The target is the Obg domain of the GTPase Obg from Jannaschia sp.: MKFLDLAKVYIRSGAGGGGSVSFRREKYIEYGGPDGGDGGGGGNVYIEVVEGLNTLIDFRYQQHFFAKNGQPGMGKQRTGKDGADIVLRVPAGTEVLEEDQETLIADLEEVGQRICIAKGGNGGFGNLHFKSATNQAPRRANPGQEGVERTIWLRLKLI

The starting binder is a 118-residue nanobody: QGQLVESGGGLVQPGGSLRLSCADAGDNFSKYQMAWYRQAPGKERELVAQIKSNGNTGYADFVKGRFTISRDNAKSTLYLQMNSLKPEDTAMYYCARGDSDSSGYDYWGQGTRVTVSA

Predicted structure:
Amino acid sequence: MKFLDLAKVYIRSGAGGGGSVSFRREKYIEYGGPDGGDGGGGGNVYIEVVEGLNTLIDFRYQQHFFAKNGQPGMGKQRTGKDGADIVLRVPAGTEVLEEDQETLIADLEEVGQRICIAKGGNGGFGNLHFKSATNQAPRRANPGQEGVERTIWLRLKLI
Amino acid sequence: QGQLVESGGGLVQPGGSLRLSCADAGDNFSKYQMAWYRQAPGKERELVAQIKSNGNTGYADFVKGRFTISRDNAKSTLYLQMNSLKPEDTAMYYCARGDSDSSGYDYWGQGTRVTVSA
């Protein structure tokens, strides 16, 4: 099969936000139990087939696609906001390849087809989850999970 | 408001596996965060694993690598795959549900018992 276009792109999903260390304020008690919320998830990187595109030309001028990180958790058990996703829009007939240009990840044929090429990192636990008999006021929270970095190729098939 | 109904508990030998299920009879399962908690006799209830409405997961340090939380939104069902079970995993396991913008859980099932012994 002959190919019309080939583009190298660098993608990175977002990291998760860290968990929070926080404590409730309660009447008559200086420190209530832990109430630190979890971090939000990092943004995903998607590739989606759209109408109205017939080249990969935009990817020659923008090659780096980095989704946003999740926000940290907050007090009062509030989860941090998820990071925004990023979407690479491609024509129908686009193949997605590993960095080696030989390993096929996906063959995107139909408008509206979408794949997640890099998943965002999970948000970290807030201190809400670490209360124990020996630690009624935990000062521990988990960090968010790192995102994924990938280098891939987009290859547009000749119809 | 629907009930959470756990199942899949039982007696198993050390090193064995169990799969817990939690059916949510309510509406809007896909919009909730879900978790598994456990409580051994004489101990406080502790988080085992959670899964957010967006699919993000978290695990307690003591169970990470052996257990896998998952959800099937079409069946309104939460799962916990437990592998390499140890006697210290013996506990009542509870399904919990919370709003997606909160990290707390305010609706609980009745629990299913897991016993790990020779």
């Amino acid at each position: 099969m002959k190919f019309l276009d080939l583009a190298k792109v660098y993608i990175r999903s977002g990291a998760g936000g860290g968990g929070s260390v926080s404590f409730r304020r309660e009447k008559y008690i200086e420190y209530g139990g832990p109430d630190g919320g979890d971090g939000g998830g990092g943004g995903n990187v998607y590739i989606e087939v759209v109408e109205g595109l017939n080249t990969l030309i935009d990817f020659r001028y923008q090659q780096h696609f980095f989704a946003k990180n999740g926000q940290p958790g907050m007090g009062k058990q509030r989860t941090g906001k998820d990071g925004a996703d990023i979407v690479l829009r491609v024509p129908a007939g686009t193949e997605v390849l590993e960095e080696d240009q030989e390993t096929l990840i996906a063959d995107l044929e139909e408008v509206g087809q979408r794949i997640c090429i890099a998943k965002g990192g999970n948000g970290g636990f807030g201190n809400l989850h670490f209360k124990s008999a020996t630690n009624q006021a935990p000062r521990r929270a988990n960090p968010g999970q790192e995102g994924v970095e990938r280098t891939i190729w987009l290859r547009l098939k000749l119809i | 408001q629907g009930q959470l109904v756990e199942s899949g508990g039982g007696l198993v030998q050390p090193g064995g596996s169990l799969r817990l299920s939690c059916a949510d009879a309510g509406d809007n399962f896909s919009k909730y965060q879900m978790a598994w908690y456990r409580q051994a006799p004489g101990k406080e209830r502790e988080l085992v694993a959670q899964i957010k409405s967006n699919g993000n997961t978290g695990y307690a340090d003591f169970v990470k690598g052996r257990f896998t939380i998952s959800r099937d939104n079409a069946k309104s069902t939460l799962y916990l795959q437990m592998n390499s079970l140890k006697p210290e995993d013996t506990a009542m396991y509870y399904c919990a549900r919370g709003d997606s913008d909160s990290s707390g859980y305010d609706y609980w099932g009745q629990g299913t018992r897991v016993t790990v012994s020779a």

At the site, the binder's CDR2 residues Q50 and K52 meet target D38, while N54, N56 and T57 hydrogen-bond to target D82, K119 and N122, respectively. CDR3 lies against target G37, D38, Q77 and T79. From the framework, L47 rests on target F125 and H129, E44 touches target S132 and A133, and D61 pairs with target R140.

Numbering is sequential along each chain and follows no antibody scheme. All structures and binding effects here are computed, not measured. Each mutant is built on and compared with the reference, the best design so far.

## Mutant 1: K52N and D101Q

Is the K52N, D101Q mutant predicted to bind more tightly or more loosely than the reference? Far more loosely, so the starting design stays.

Binder K52 forms a salt bridge with target D38, which a shorter, neutral asparagine cannot reproduce. Binder D101 holds target T79 through a bond between backbones. Losing the charge pair is a plausible cause, but the mutant cannot be placed reliably on the target, and neither edit is tested alone.

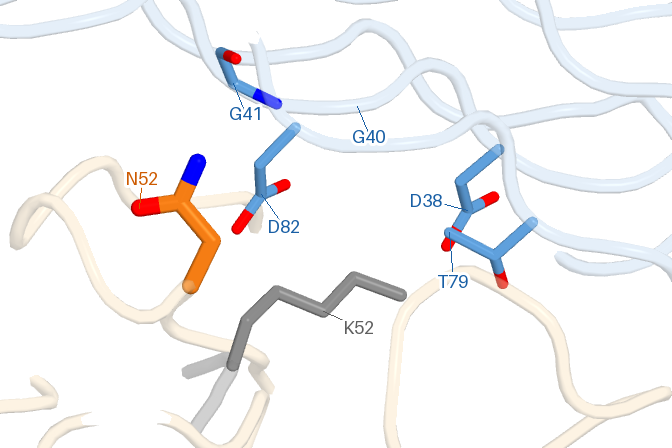
K52N is shown near target D38, T79 and D82, with the old side chain gray, the new one orange and target residues blue. These views use one predicted model apiece and draw its polar contacts as dashes; some don't hold up in repeat predictions, and the text doesn't count them.

## Mutant 2: N56L and S103Q

With N56L and S103Q, is predicted binding increased, decreased or unchanged? Greatly decreased.

Leucine cannot make the side-chain hydrogen bond that asparagine offers target K119. Binder S103 nestles against target G37 and D38 and hydrogen-bonds to T79 and the backbones of D38 and Q77. Glutamine may be too long for that niche, though no dependable complex emerges to show it.

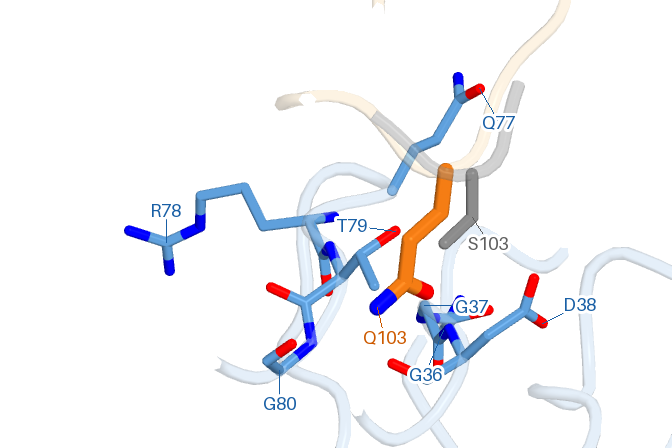
S103Q is laid onto the reference pose beside target G37, D38, Q77 and T79.

## Mutant 3: N56P and S103T

Do N56P and S103T make this a weaker binder in the model? Yes, a much weaker one.

Proline removes the amide that reaches target K119 and constrains the CDR2 backbone. Threonine keeps a hydroxyl at binder position 103, but its extra methyl could crowd the target loops around D38 and Q77. With the binding geometry uncertain, either edit could be responsible.

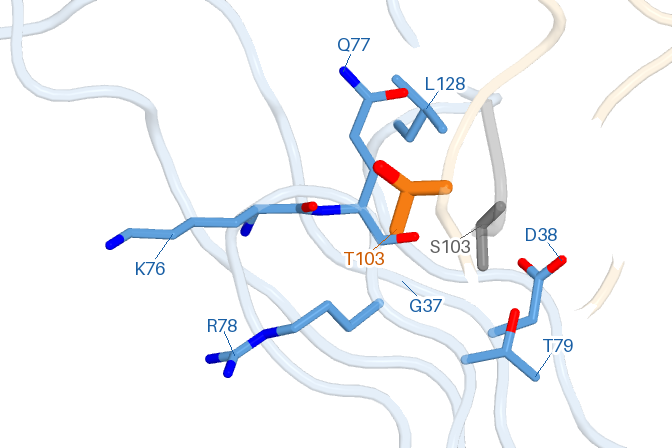
S103T is overlaid on the reference pose among target G37, D38, Q77 and T79.

## Mutant 4: G55F and D101S

Would G55F and D101S be expected to raise or lower binding? Raise it, most likely, and both edits pass into the new reference.

Binder position 55 has no lasting target contact as either glycine or phenylalanine. S101 keeps the backbone bond to target T79, and nearby binder S103 gains a backbone hydrogen bond to that same residue. A small, neutral residue at 101 may help CDR3 settle, but the credit cannot be divided between the edits.

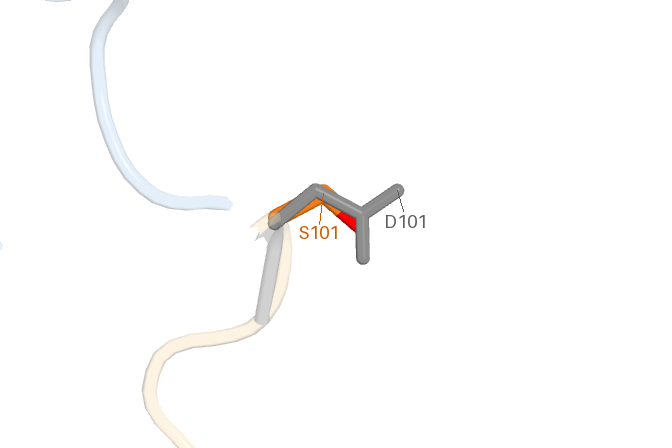
D101S is shown with no target residue close enough to draw.

## Mutant 5: Q50N and S101N

Is the Q50N, S101N mutant a better predicted binder than the reference? No, a far poorer one.

Binder Q50 hydrogen-bonds to target D38 and lies against F125. Asparagine offers the same amide on a shorter arm and may fall short of both. The other edit enlarges binder residue 101, whose backbone holds target T79. The model finds no convincing placement, leaving both explanations open.

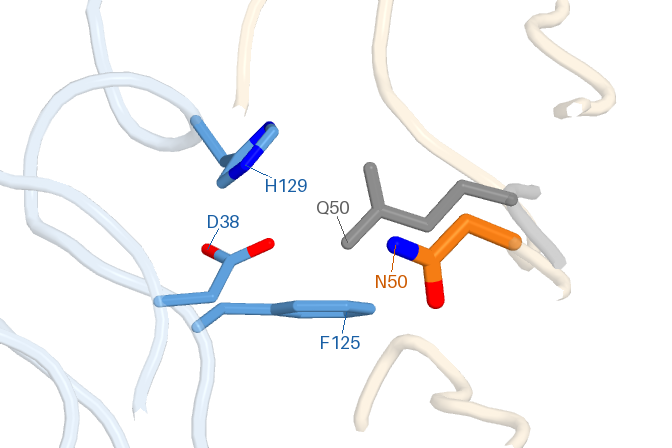
Q50N is shown beside target D38, F125 and H129.

## Mutant 6: N56D and S101F

Does the modelled N56D, S101F mutant bind more tightly or more loosely? Much more loosely than the reference.

In the current reference, binder N56 leans on target N122, and S101 bonds to the backbone of target T79. The edits put a negative charge at the first site and a bulky ring at the second. Either might unsettle its loop, but the new contacts cannot be established.

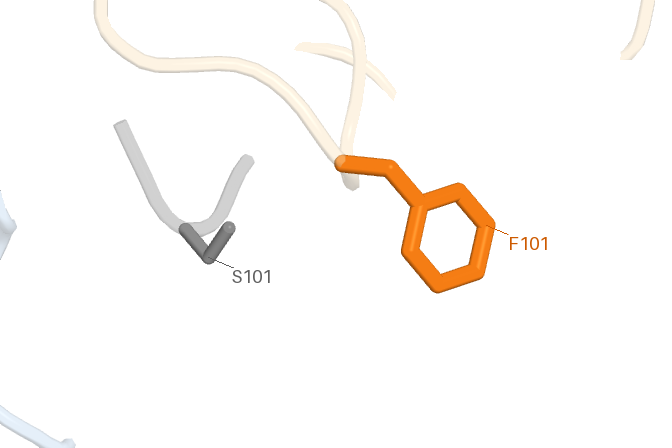
S101F is laid onto the reference pose, with no target residue near enough to draw.

## Mutant 7: G58N

Does G58N leave computed binding increased, decreased or unchanged? Sharply decreased.

Binder G58 only grazes target F125, yet this single edit leaves the nanobody without a well-defined position on the target. Glycine probably matters here for the space it leaves or the backbone shapes it allows. A residue can make little contact and still be hard to replace.

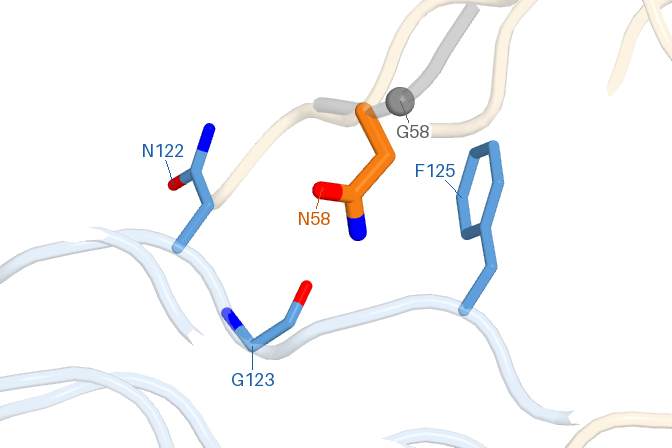
G58N is shown near target N122, G123 and F125.

## Mutant 8: S101A

Is S101A predicted to make the binder weaker? Not weaker; stronger, in fact, and this mutant becomes the reference.

Alanine retains the backbone bond to target T79, so the serine hydroxyl is dispensable. Over in CDR2, binder N56 gains a hydrogen bond to target N122. Since residue 101 adds no contact itself, the benefit is probably indirect, perhaps through the shape of CDR3 and the seating of the binder.

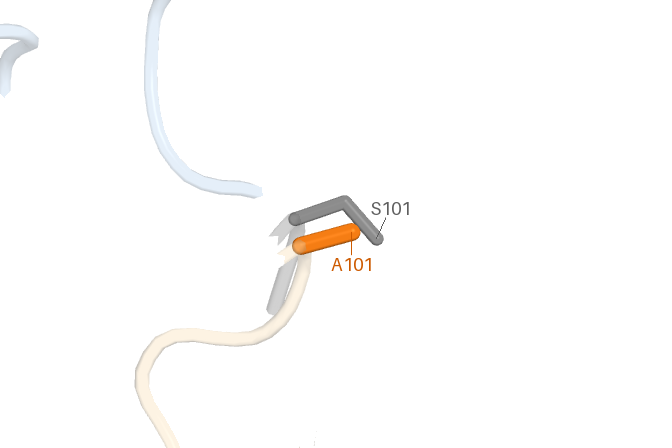
S101A is shown with no target residue within drawing range.

## Mutant 9: T57Q and A101V

Should T57Q and A101V be expected to raise or lower binding? Lower it, and by a large margin.

Binder T57 hydrogen-bonds to target N122 through both backbone and side chain. Glutamine keeps only the backbone bond, and binder N56 also loses its bond to N122. V101 still holds the backbone of target T79. The thinner network around N122 could explain the drop, though the branched valine may contribute.

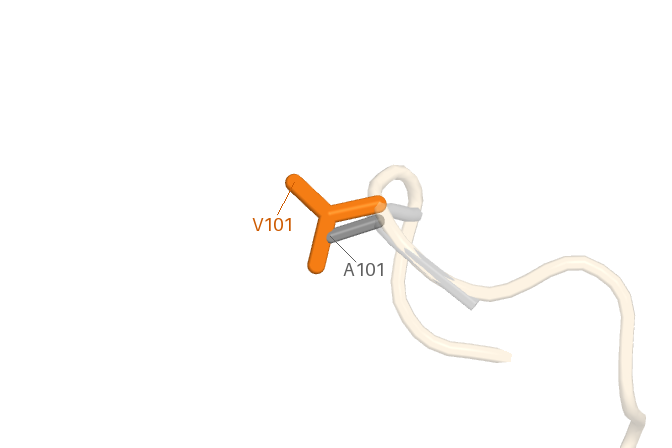
A101V is shown without target residues, as none lies close enough.

## Mutant 10: A101L and G104N

Does the model make the A101L, G104N mutant a better binder than the reference? No, a poorer one.

Binder G104 just brushes target Q77 and L128, whereas asparagine presses against Q77 and hydrogen-bonds to it. L101 preserves the backbone bond to target T79. These contacts do not explain the decline; the larger side chains may carry a cost in loop shape.

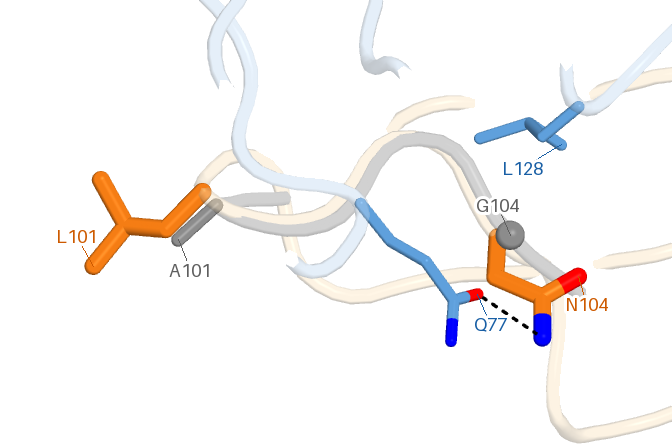
A101L and G104N are shown with target Q77 and L128.

## Mutant 11: Y59E and G104K

With Y59E and G104K, is the binder expected to hold the target more tightly or more loosely? More loosely.

Binder Y59 skims target F125, and glutamate makes similarly faint contact with F125 and N142. K104 settles against target Q77, while binder E44 loses a hydrogen bond to the backbone of target A133. The two new charges may shift the binder enough to disturb this framework contact, but their effects are not separated.

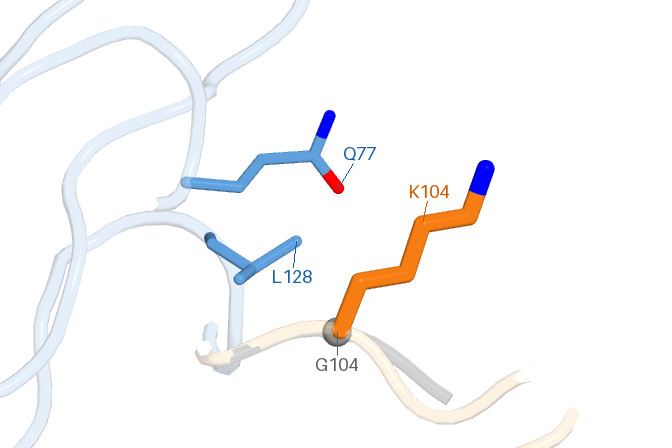
G104K is shown beside target Q77 and L128.

## Mutant 12: A101Y

Is predicted binding increased, decreased or unchanged by A101Y? Heavily decreased.

Tyrosine keeps the backbone bond to target T79, but the hydrogen bond from binder N56 to target N122 disappears. Together with alanine's advantage over serine, this single edit suggests that binder position 101 suits a small, nonpolar side chain and influences contacts beyond its own.

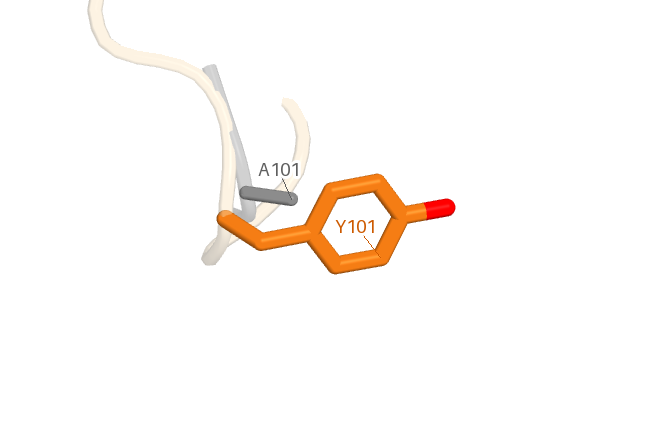
A101Y is shown with no target residue near enough to include.

## Mutant 13: T57D and S103G

Do T57D and S103G give a weaker predicted binder? Yes, far weaker.

Aspartate replaces the hydroxyl that bonds to target N122 with a charged group. Glycine strips away the hydroxyl that links CDR3 to target D38, Q77 and T79. No trustworthy arrangement results, and damage at either polar anchor could be the reason.

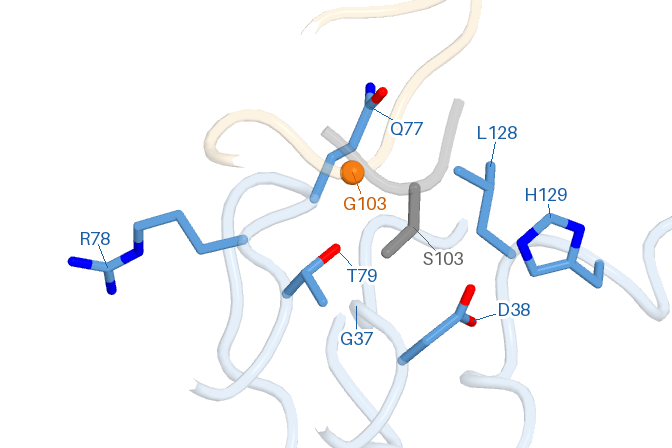
S103G is shown among target G37, D38, Q77 and T79.

## Mutant 14: S103Y and G104L

Relative to the reference, would S103Y and G104L be expected to raise or lower binding? Lower it greatly, most likely.

Binder S103 fits closely between the target loops bearing D38 and Q77, and G104 lightly touches target Q77 and L128. Two bulky replacements probably overfill this space, although the model cannot say where they would sit.

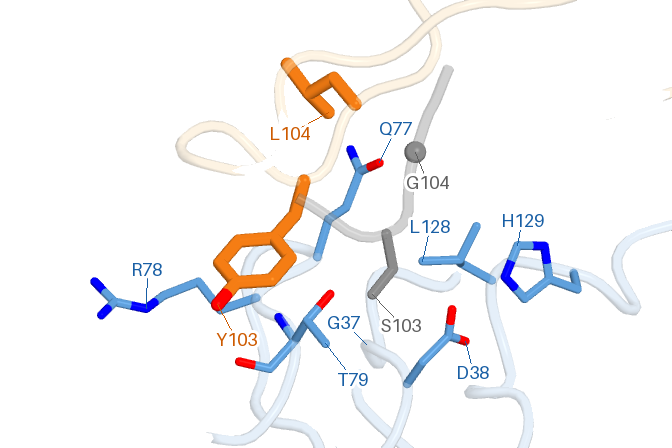
S103Y and G104L are superimposed on the reference pose near target D38, Q77, T79 and L128.

## Mutant 15: Y59F and S102F

Is the Y59F, S102F mutant predicted to bind better than the reference? Yes, and both edits are carried forward.

Binder residue 59 loses its hydroxyl but keeps its glancing contact with target F125. F102 retains serine's backbone hydrogen bond to target T79 and adds packing against Q77 and R78, whose long side chains offer a surface for an aromatic ring. That packing is the likelier source of the gain, though neither edit is tested alone.

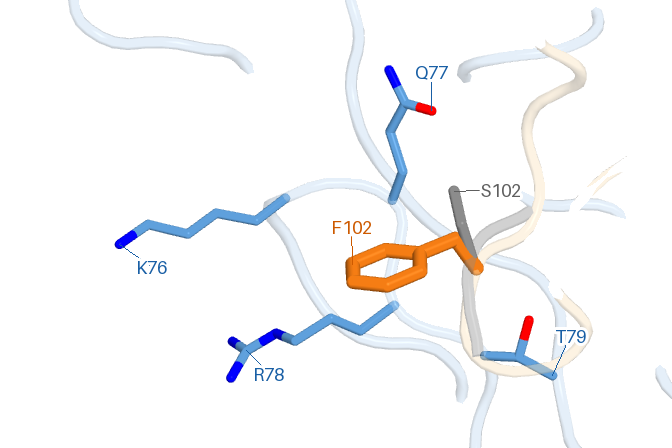
S102F is shown beside target K76, Q77, R78 and T79.

## Mutant 16: T57S and S103E

Is the T57S, S103E mutant computed to bind more tightly or more loosely? Far more loosely, so the reference stands.

Serine could in principle keep threonine's hydrogen bonds to target N122. Glutamate at binder position 103 seems the harsher edit, bringing extra length and a negative charge to the niche beside target D38. This remains an inference, since the mutant has no clear binding geometry.

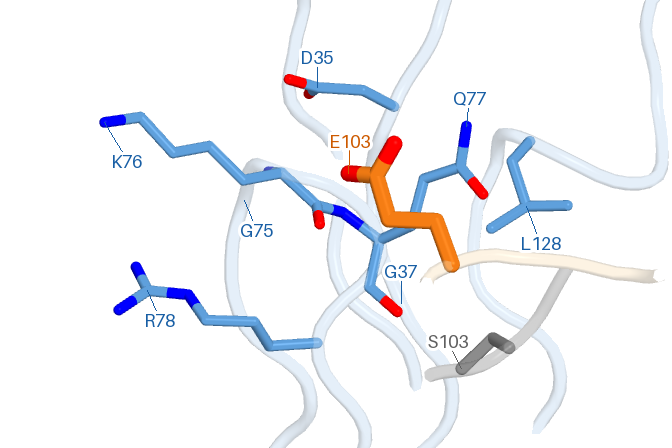
S103E is laid onto the reference pose near target G37, K76, Q77 and R78.

## What the target favors

The best design overall is mutant 15, which carries G55F, Y59F, D101A and S102F and is predicted to bind far better than the start: QGQLVESGGGLVQPGGSLRLSCADAGDNFSKYQMAWYRQAPGKERELVAQIKSNFNTGFADFVKGRFTISRDNAKSTLYLQMNSLKPEDTAMYYCARGDSAFSGYDYWGQGTRVTVSA

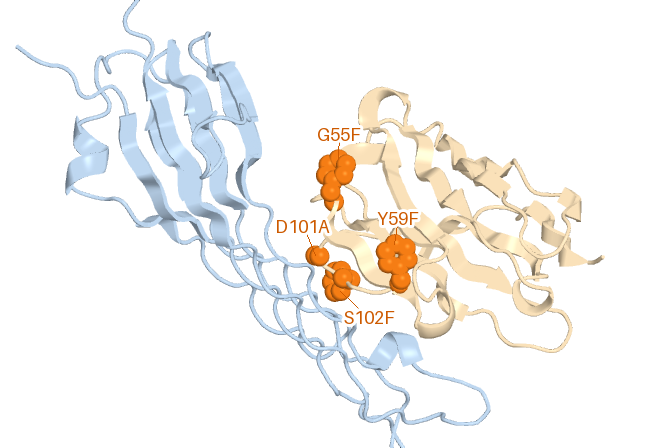
The whole complex is shown with the target pale blue, the binder pale orange and the side chains that differ from the start as orange spheres.

The predictions favor a CDR3 whose backbone hydrogen-bonds to target T79, with a small alanine at 101, probably an aromatic ring at 102 against target Q77 and R78, and serine at 103 between the target loops. Every mutant that replaces S103 fares much worse, although each also carries a second edit.

In CDR2, they favor keeping the polar network: the Q50 amide and K52 positive charge at target D38, N54 at target D82, the N56 amide at target G41 and N122, and the T57 hydroxyl at N122. The framework supplies hydrophobic L47 against target F125 and H129, E44 at target S132 and A133, and acidic D61 opposite target R140. Those framework residues and N54 are never varied, so their roles rest on modelled contacts alone.

The predictions argue against bulk at binder position 101 and against replacing G58, where asparagine alone is very costly. Less directly, they discourage removing the K52 charge, altering S103 or T57, and enlarging G104, even when the larger side chain adds a contact.